Shaping a nanobody against mannitol-specific enzyme IIA

A tyrosine sits on a surface loop of the bacterial mannitol-specific phosphotransferase enzyme IIA component, with an isoleucine right beside it. Together with nearby helices that mix leucines and charged side chains, this loop forms the site for the nanobody variants compared here. The structures are all models, and computation alone decides whether a swap counts as helping binding, hurting it or leaving it unchanged.

The target sequence is: MENIRIGLSSVSKEDAIRMAGQILVDSGYAGVEYIDAMLQREADLSTYIGNGTAIPHGVSEAKKAIIKTGICILQFPDGIDYGDEKVYLMIGIAGVGNEHLLILSNLAEILEDESKVLDLRTTTDIDFVYKQFTNQ

The starting nanobody is: QVQLVESGGGMVQPGGSLRLSCAASGFDIRSAHMSWVRRAPGKGPEWVSTIRNLRGSTNYADSVKGRFTISRDNAKNTLYLQMNSLKPEDTALYYCAAANAKSRPSHWGQGTQVTVSS

Folding the sequences together gives this model.
């Protein structure tokens, strides 16, 4: 619940990634150095995955900064500029070892469904968002 | 530091088969569009095949449809190209390439040579 922020005002891409990284740090998933790693990863190859969605996360060597596996979810109803695209749903990922593959697998089931993504980027119901990203 | 390292090239007779591999590091290959591109001697780059991010729908150039199969192993973070019924025209340096969901490829491997001759 504390890892979910809906109705956020639009900010720069870099500030949105810093916000996601700070939530991961504050929740005990990562150390503060992970935030710069997330920014570096985005600069190398953008984490935009389509359907107005991005998945900021750190590069391989930055995984030492990960304390435990977790995600955060940020909803920007008016969108964040990602070059020629807009991002409305940002999912920050801290994944220990191979756990990020499981996270990506679960996310793929949600994020490739255009109607689910539309619901997630427009909802004002934080419990609905929580239920979509949990196994229960 | 995105890295893509191709392997599996070699010499093969016409009608033969090869399987190319591309080991990816610095990102999860499921998060990107992954492509094979080839460059024949004296020619520019030619797109061969793409597997899209996430669910991984596939597309092929007409010249390879029915003979080549692109696939990936997400657990090994590895892209594959199965090449069957190889022809001399398939002789080329084969590159692995990565792109985000919208843009042209931004990262490339060094290539692996495939030579089809009798």
């Amino acid at each position: 619940m504390e890892n979910i922020r809906i109705g956020l005002s639009s900010v720069s891409k870099e500030d949105a990634i810093r916000m996601a990284g700070q939530i991961l740090v504050d929740s005990g998933y990562a150390g503060v150095e992970y935030i710069d790693a997330m920014l570096q990863r985005e600069a190398d190859l953008s984490t935009y995955i389509g359907n107005g969605t991005a998945i900021p996360h750190g590069v391989s060597e930055a995984k030492k900064a990960i304390i435990k596996t977790g995600i955060c979810i940020l909803q920007f109803p008016d969108g964040i500029d990602y070059g020629d695209e807009k991002v409305y749903l940002m999912i920050g990922i801290a994944g220990v070892g191979n756990e990020h593959l499981l996270i990506l697998s679960n996310l793929a089931e949600i994020l490739e469904d255009e109607s689910k993504v539309l619901d997630l980027r427009t909802t004002t119901d934080i419990d609905f968002v929580y239920k979509q990203f949990t196994n229960q | 530091q995105v890295q893509l390292v191709e392997s599996g090239g070699g010499m093969v007779q016409p009608g033969g088969s090869l399987r190319l591999s591309c080991a990816a590091s610095g990102f999860d290959i499921r998060s990107a569009h992954m492509s094979w591109v080839r460059r024949a001697p004296g020619k520019g780059p030619e797109w061969v095949s793409t597997i899209r991010n996430l669910r991984g729908s596939t597309n092929y150039a007409d010249s390879v449809k029915g003979r080549f199969t692109i696939s990936r192993d997400n657990a090994k973070n590895t892209l594959y190209l199965q090449m069957n019924s190889l022809k001399p025209e398939d002789t080329a340096l084969y590159y692995c390439a990565a792109a985000n969901a919208k843009s042209r490829p931004s990262h490339w491997g060094q290539g692996t040579q495939v030579t089809v001759s009798s």

Residues are numbered sequentially along each chain, not by an antibody scheme. In the starting model, the nanobody's first binding loop, CDR1, reaches target Leu45 and the helix bearing His100 and Leu104. CDR2 lies between target Ile49 and Glu112, while CDR3 covers Ser46 and the loop tyrosine, Tyr48. Each trial modifies the current lead, the best design up to that point.

Trial 1 makes Arg55Lys in CDR2, which is predicted to be neutral. Arginine forms a salt bridge with target Glu112. Lysine loses that bridge but still rests against the glutamate and hydrogen bonds to it through the binder's backbone. The charge pair therefore seems to contribute little, and the starting design remains the current lead.

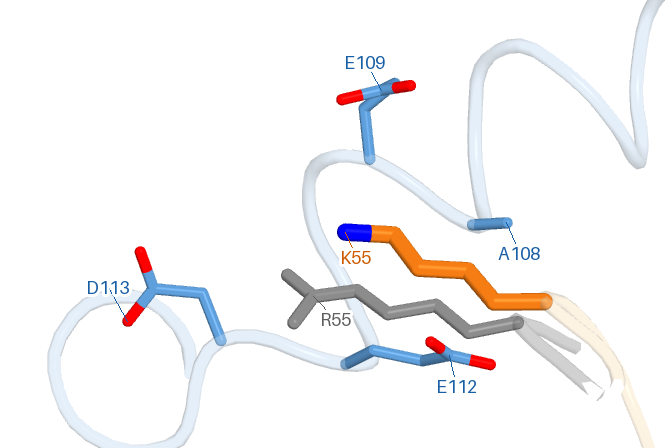
Arg55Lys near target Ala108, Glu109 and Glu112, with the old side chain in gray, the new one in orange and target residues in blue. Dashes in these pictures mark polar contacts in a single prediction; the discussion ignores those that don't recur across predictions.

Trial 2, Asn100Ser in CDR3, gives a better predicted binder and becomes the current lead. Both asparagine and serine sit against target Ser46, so the contacts offer no obvious explanation. The shorter side chain may simply fit more comfortably against this stretch of the target loop.

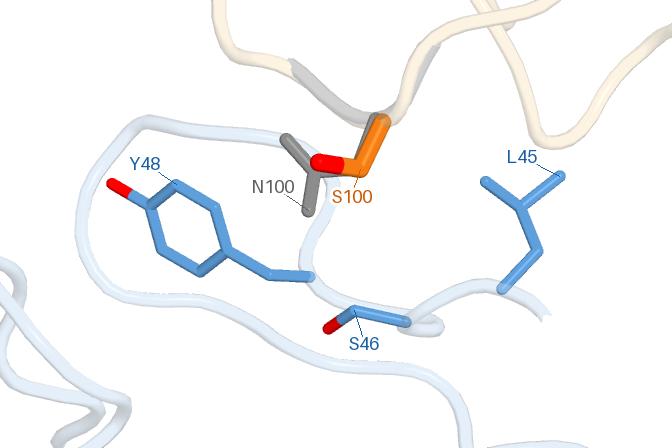
Asn100Ser beside target Leu45, Ser46 and Tyr48.

In trial 3, Gly26Ala in CDR1 ranks about level with the current lead and is not kept. Glycine only grazes target Arg41 and Val59, and alanine extends that light touch to Ser60. Small gains elsewhere, around target Asp44 and Leu45, make no clear difference.

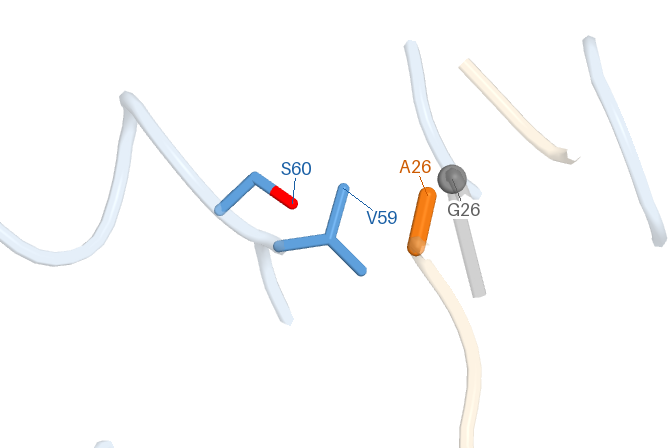
Gly26Ala next to target Val59 and Ser60.

Trial 4 brings Leu54Asn to CDR2, and the design ranks far worse. Leucine nestles among target Ile49, Ala108 and Glu112, linking the loop to the helix. With asparagine, the nanobody cannot be placed reliably, so there are no new contacts to inspect. The two side chains are similar in size, which suggests that this spot needs leucine's nonpolar surface.

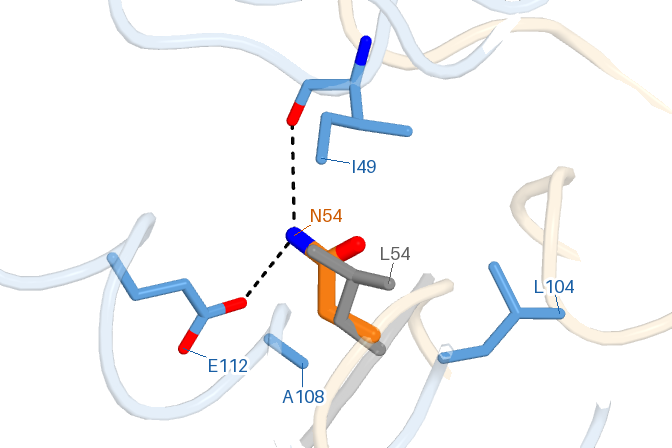
Leu54Asn among target Ile49, Leu104, Ala108 and Glu112.

Trial 5 combines Asn53Met + Ala98Ile + Lys102Asn and is a much poorer predicted binder. In the current lead, Asn53 hydrogen bonds to the backbone of target Ile49, Ala98 brushes target Leu45, and Lys102 leans on target Glu85. The variant yields no trustworthy complex. A lost hydrogen bond or crowding by isoleucine could be responsible, but the swaps cannot be judged separately.

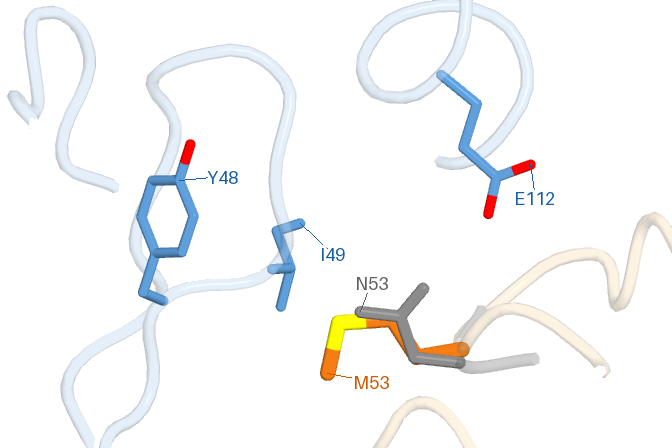
Asn53Met with target Tyr48, Ile49 and Glu112.

Arg30Ile in CDR1, trial 6, is predicted to be beneficial and joins Ser100 in the current lead. Arginine lies across target Leu101 and Leu104, hydrogen bonding to Ser105 and the Leu101 backbone. Isoleucine keeps only the Leu104 contact, while binder Asp28 settles against target His100. A compact hydrophobic group plausibly suits this leucine-rich surface better than a flexible, charged one that is costly to pull out of water.

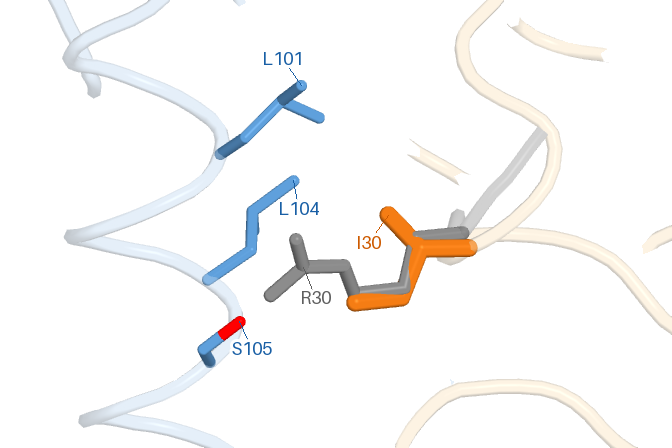
Arg30Ile facing target Leu101, Leu104 and Ser105.

Trial 7 tries Ser100His, which ranks worse, so serine stays. The histidine touches target Ser46 just as serine does, leaving the contacts uninformative. Still, with both asparagine and histidine now ranked below serine, limited room at this position is a reasonable inference.

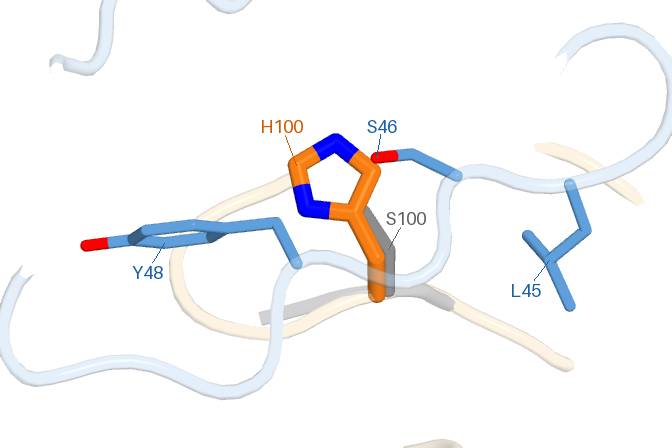
Ser100His alongside target Leu45, Ser46 and Tyr48.

With Asn53Tyr, trial 8 produces a poorer predicted binder. Tyrosine preserves asparagine's hydrogen bond to the backbone of target Ile49 and adds packing against that residue, so no lost contact accounts for the drop. The large, rigid ring may be awkward to accommodate here. Asn53 is retained.

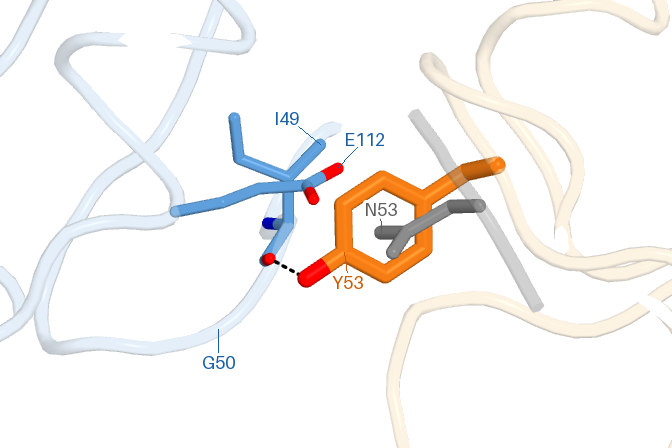
Asn53Tyr near target Ile49, Gly50 and Glu112.

Trial 9, Ile30Leu + Arg55Leu + Ser100Tyr, is predicted to be strongly deleterious. Beforehand, Ile30 meets target Leu104, Arg55 bonds with target Glu109 and Glu112, and Ser100 touches target Ser46. Afterward, the model finds no dependable arrangement of the two proteins. Tyrosine at binder position 100 is a natural suspect given the histidine result, though either leucine could contribute.

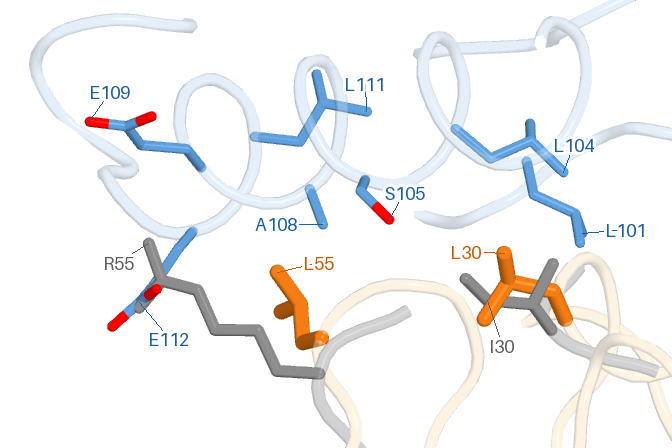
Arg55Leu and Ile30Leu along the target surface that includes Leu104, Ser105, Glu109 and Glu112.

In trial 10, Asp28Ser + Ser31Tyr + His107Tyr ranks far worse. Asp28 hydrogen bonds to target His100, whereas serine hardly reaches it. Tyr31 gives up serine's hydrogen bond to target Arg41 and instead lies against target Ile55, His57 and Leu104. Tyr107 maintains histidine's contacts with target Asp44 and Leu45. The added aromatic packing may fail to repay the lost CDR1 hydrogen bonds, although no single swap can be blamed.

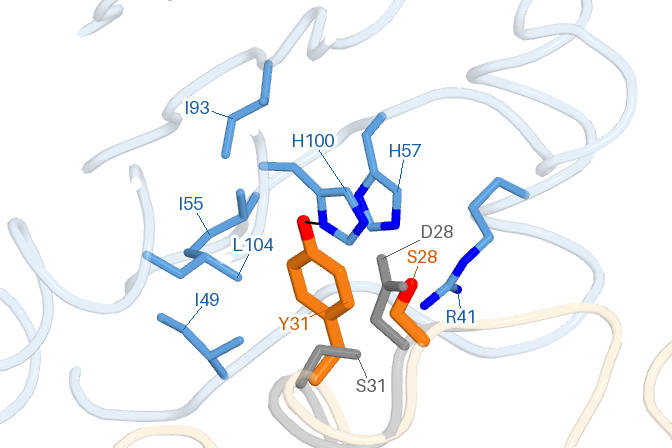
Ser31Tyr and Asp28Ser with target Arg41, Ile55, His57, His100 and Leu104.

Trial 11 places Ala101Arg in CDR3 and leaves the ranking essentially unchanged. Alanine rests on target Tyr48 and Ile49, with a backbone-to-backbone hydrogen bond to the tyrosine. Arginine loses that bond and the Ile49 contact, but reaches target Glu85 and forms a salt bridge with Asp84. Binder Ser100 also gains hydrogen bonds to the target loop's backbone. Gains and losses appear to cancel, and alanine stays.

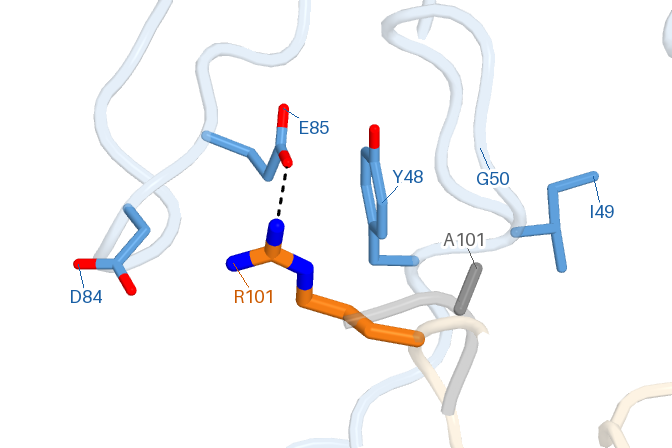
Ala101Arg beside target Tyr48, Ile49, Asp84 and Glu85.

Asn53Leu + Arg55Lys + Ala101Pro, trial 12, is predicted to be neutral and is not carried forward. Leu53 trades a hydrogen bond for packing on target Ile49, and Lys55 shifts the salt bridge from target Glu112 to Glu109. Proline has no backbone NH to donate, and the bond to target Tyr48 disappears, but its ring lies against Tyr48, Ile49 and Gly50. Together, these look like an even exchange.

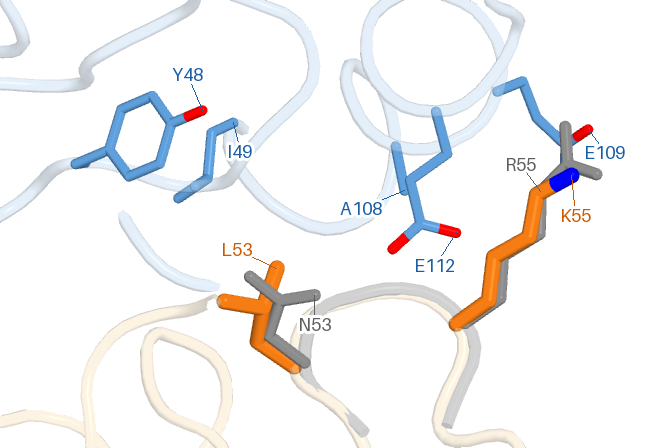
Arg55Lys and Asn53Leu near target Tyr48, Ile49, Glu109 and Glu112.

Trial 13 makes Phe27Asp + Ala101His + His107Arg, giving a far poorer predicted binder. Phe27 and His107 both cover target Leu45, and neither replacement does. Instead, Asp27 forms a salt bridge with target Arg41, and Arg107 with target Asp44. His101 stays against the target loop but loses the backbone bond to Tyr48. One reading is that surface charge pairs, which compete with water, cannot make up for uncovering a hydrophobic residue.

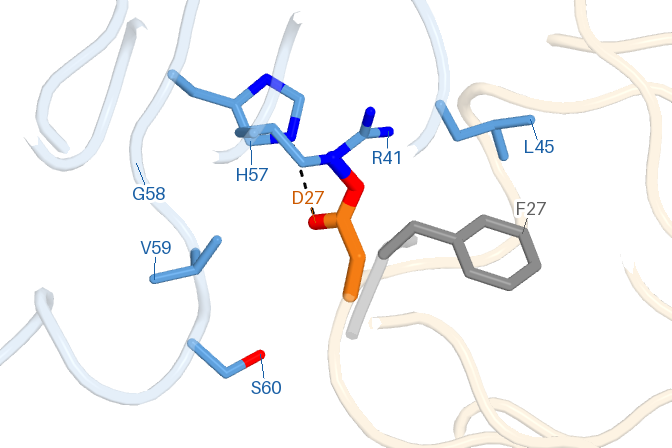
Phe27Asp among target Arg41, Leu45, His57 and Val59.

In trial 14, Ala99Leu in CDR3 is predicted to be deleterious and is dropped. Alanine and leucine each make only glancing contact with target Leu45, so the extra bulk adds no real packing. The contacts do not explain the penalty, which might arise within the nanobody's own loop.

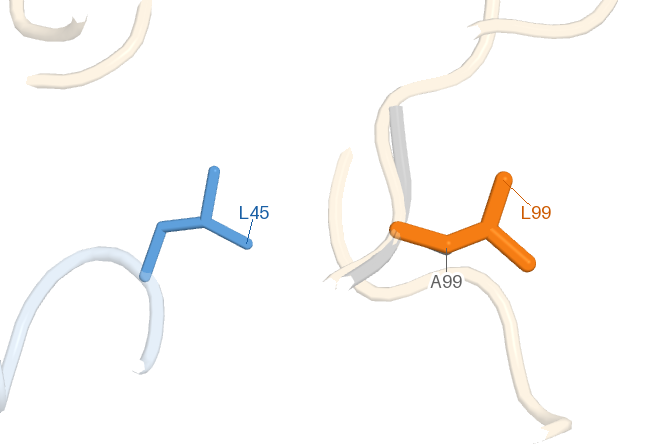
Ala99Leu next to target Leu45.

Trial 15, Asp28Tyr + Ile30Leu + Arg55Asn, ranks on a par with the current lead, which stays as it is. Tyr28 loses aspartate's hydrogen bond to target His100 but spreads over His57, Val59, His100 and Leu104 and bonds to Lys63. Leu30 still meets target Leu104, and Asn55 hydrogen bonds to target Glu112 without a salt bridge. The broader packing may offset the polar losses, which include binder Ser31's bond to target Arg41.

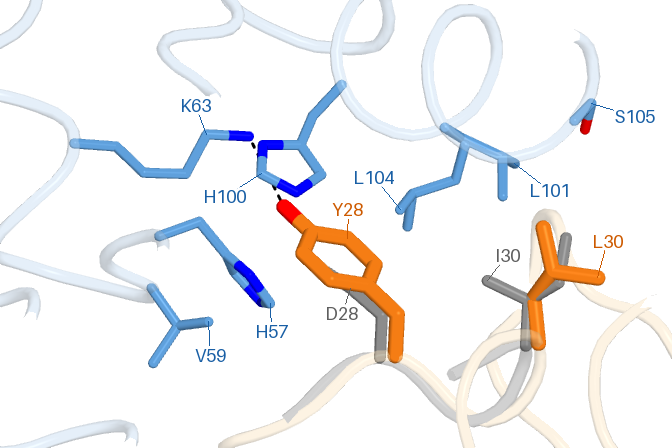
Asp28Tyr and Ile30Leu with target His57, Val59, Lys63, His100 and Leu104.

Trial 16 combines His33Asn + Arg55Gly + Lys102Ser, ranks better and becomes the current lead. Binder position 33 has no lasting target contact in either form. Gly55 sheds arginine's side-chain contacts yet keeps its backbone hydrogen bond to target Glu112. Ser102 rests on target Tyr48 and Glu85, removing a positive charge that sat near target Lys13. Relief of that repulsion may help, as may a more pliable CDR2, but the credit belongs to the set.

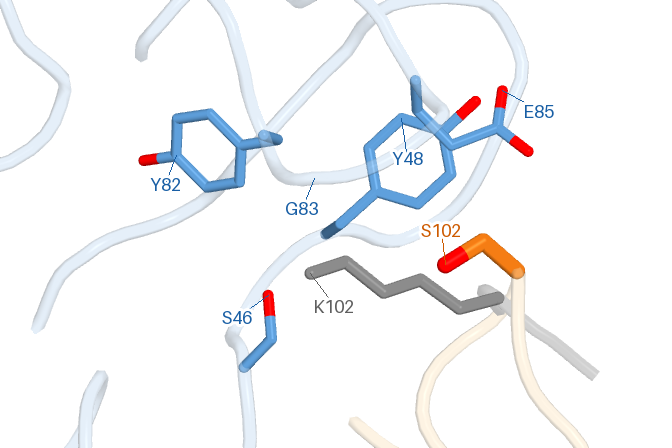
Lys102Ser near target Tyr48, Tyr82 and Glu85.

This design is the best of the series and a far better predicted binder than the start, with a confidently modelled interface. It carries Arg30Ile + His33Asn + Arg55Gly + Asn100Ser + Lys102Ser.

Its sequence is: QVQLVESGGGMVQPGGSLRLSCAASGFDIISANMSWVRRAPGKGPEWVSTIRNLGGSTNYADSVKGRFTISRDNAKNTLYLQMNSLKPEDTALYYCAAASASSRPSHWGQGTQVTVSS

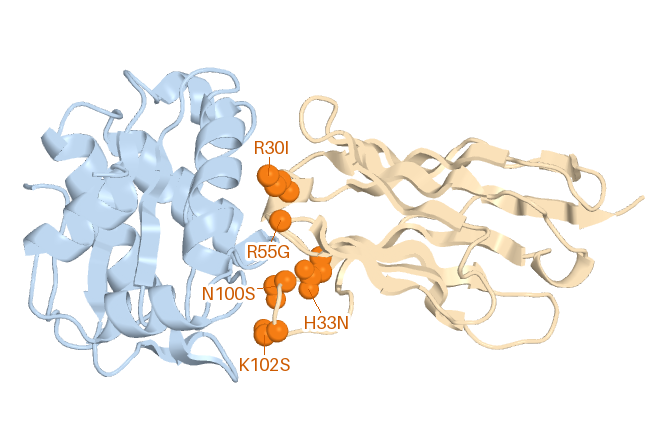
The whole final complex, with the target in pale blue, the binder in pale orange and side chains that differ from the start as orange spheres.

Against this target, the predictions favor nonpolar side chains on the hydrophobic patches. Binder Leu54 has the clearest support, and in the final model it sits among target Ile49, Leu104, Ala108 and Leu111. Isoleucine at binder position 30 suits target Leu104 better than arginine does. Phe27 and His107 cover target Leu45, though the evidence for them comes only from combined swaps.

Hydrogen bonds surround these patches, joining binder Asp28 to target His100, Ser31 to target Arg41, Asn53 to the target Ile49 backbone, and Ala101 to the target Tyr48 backbone. Some can be traded for other contacts with no predicted loss. Binder position 100 does best with a small serine, and position 99 prefers alanine to leucine. Positions 55 and 102 need no positive charge, and the best design has glycine and serine there.

The predictions argue against a polar residue at binder position 54, extra bulk at 99 or 100, tyrosine at 53, and giving up the cover on target Leu45 in exchange for salt bridges. They favor a binder that keeps its hydrophobic anchors and approaches the Tyr48 loop with compact side chains.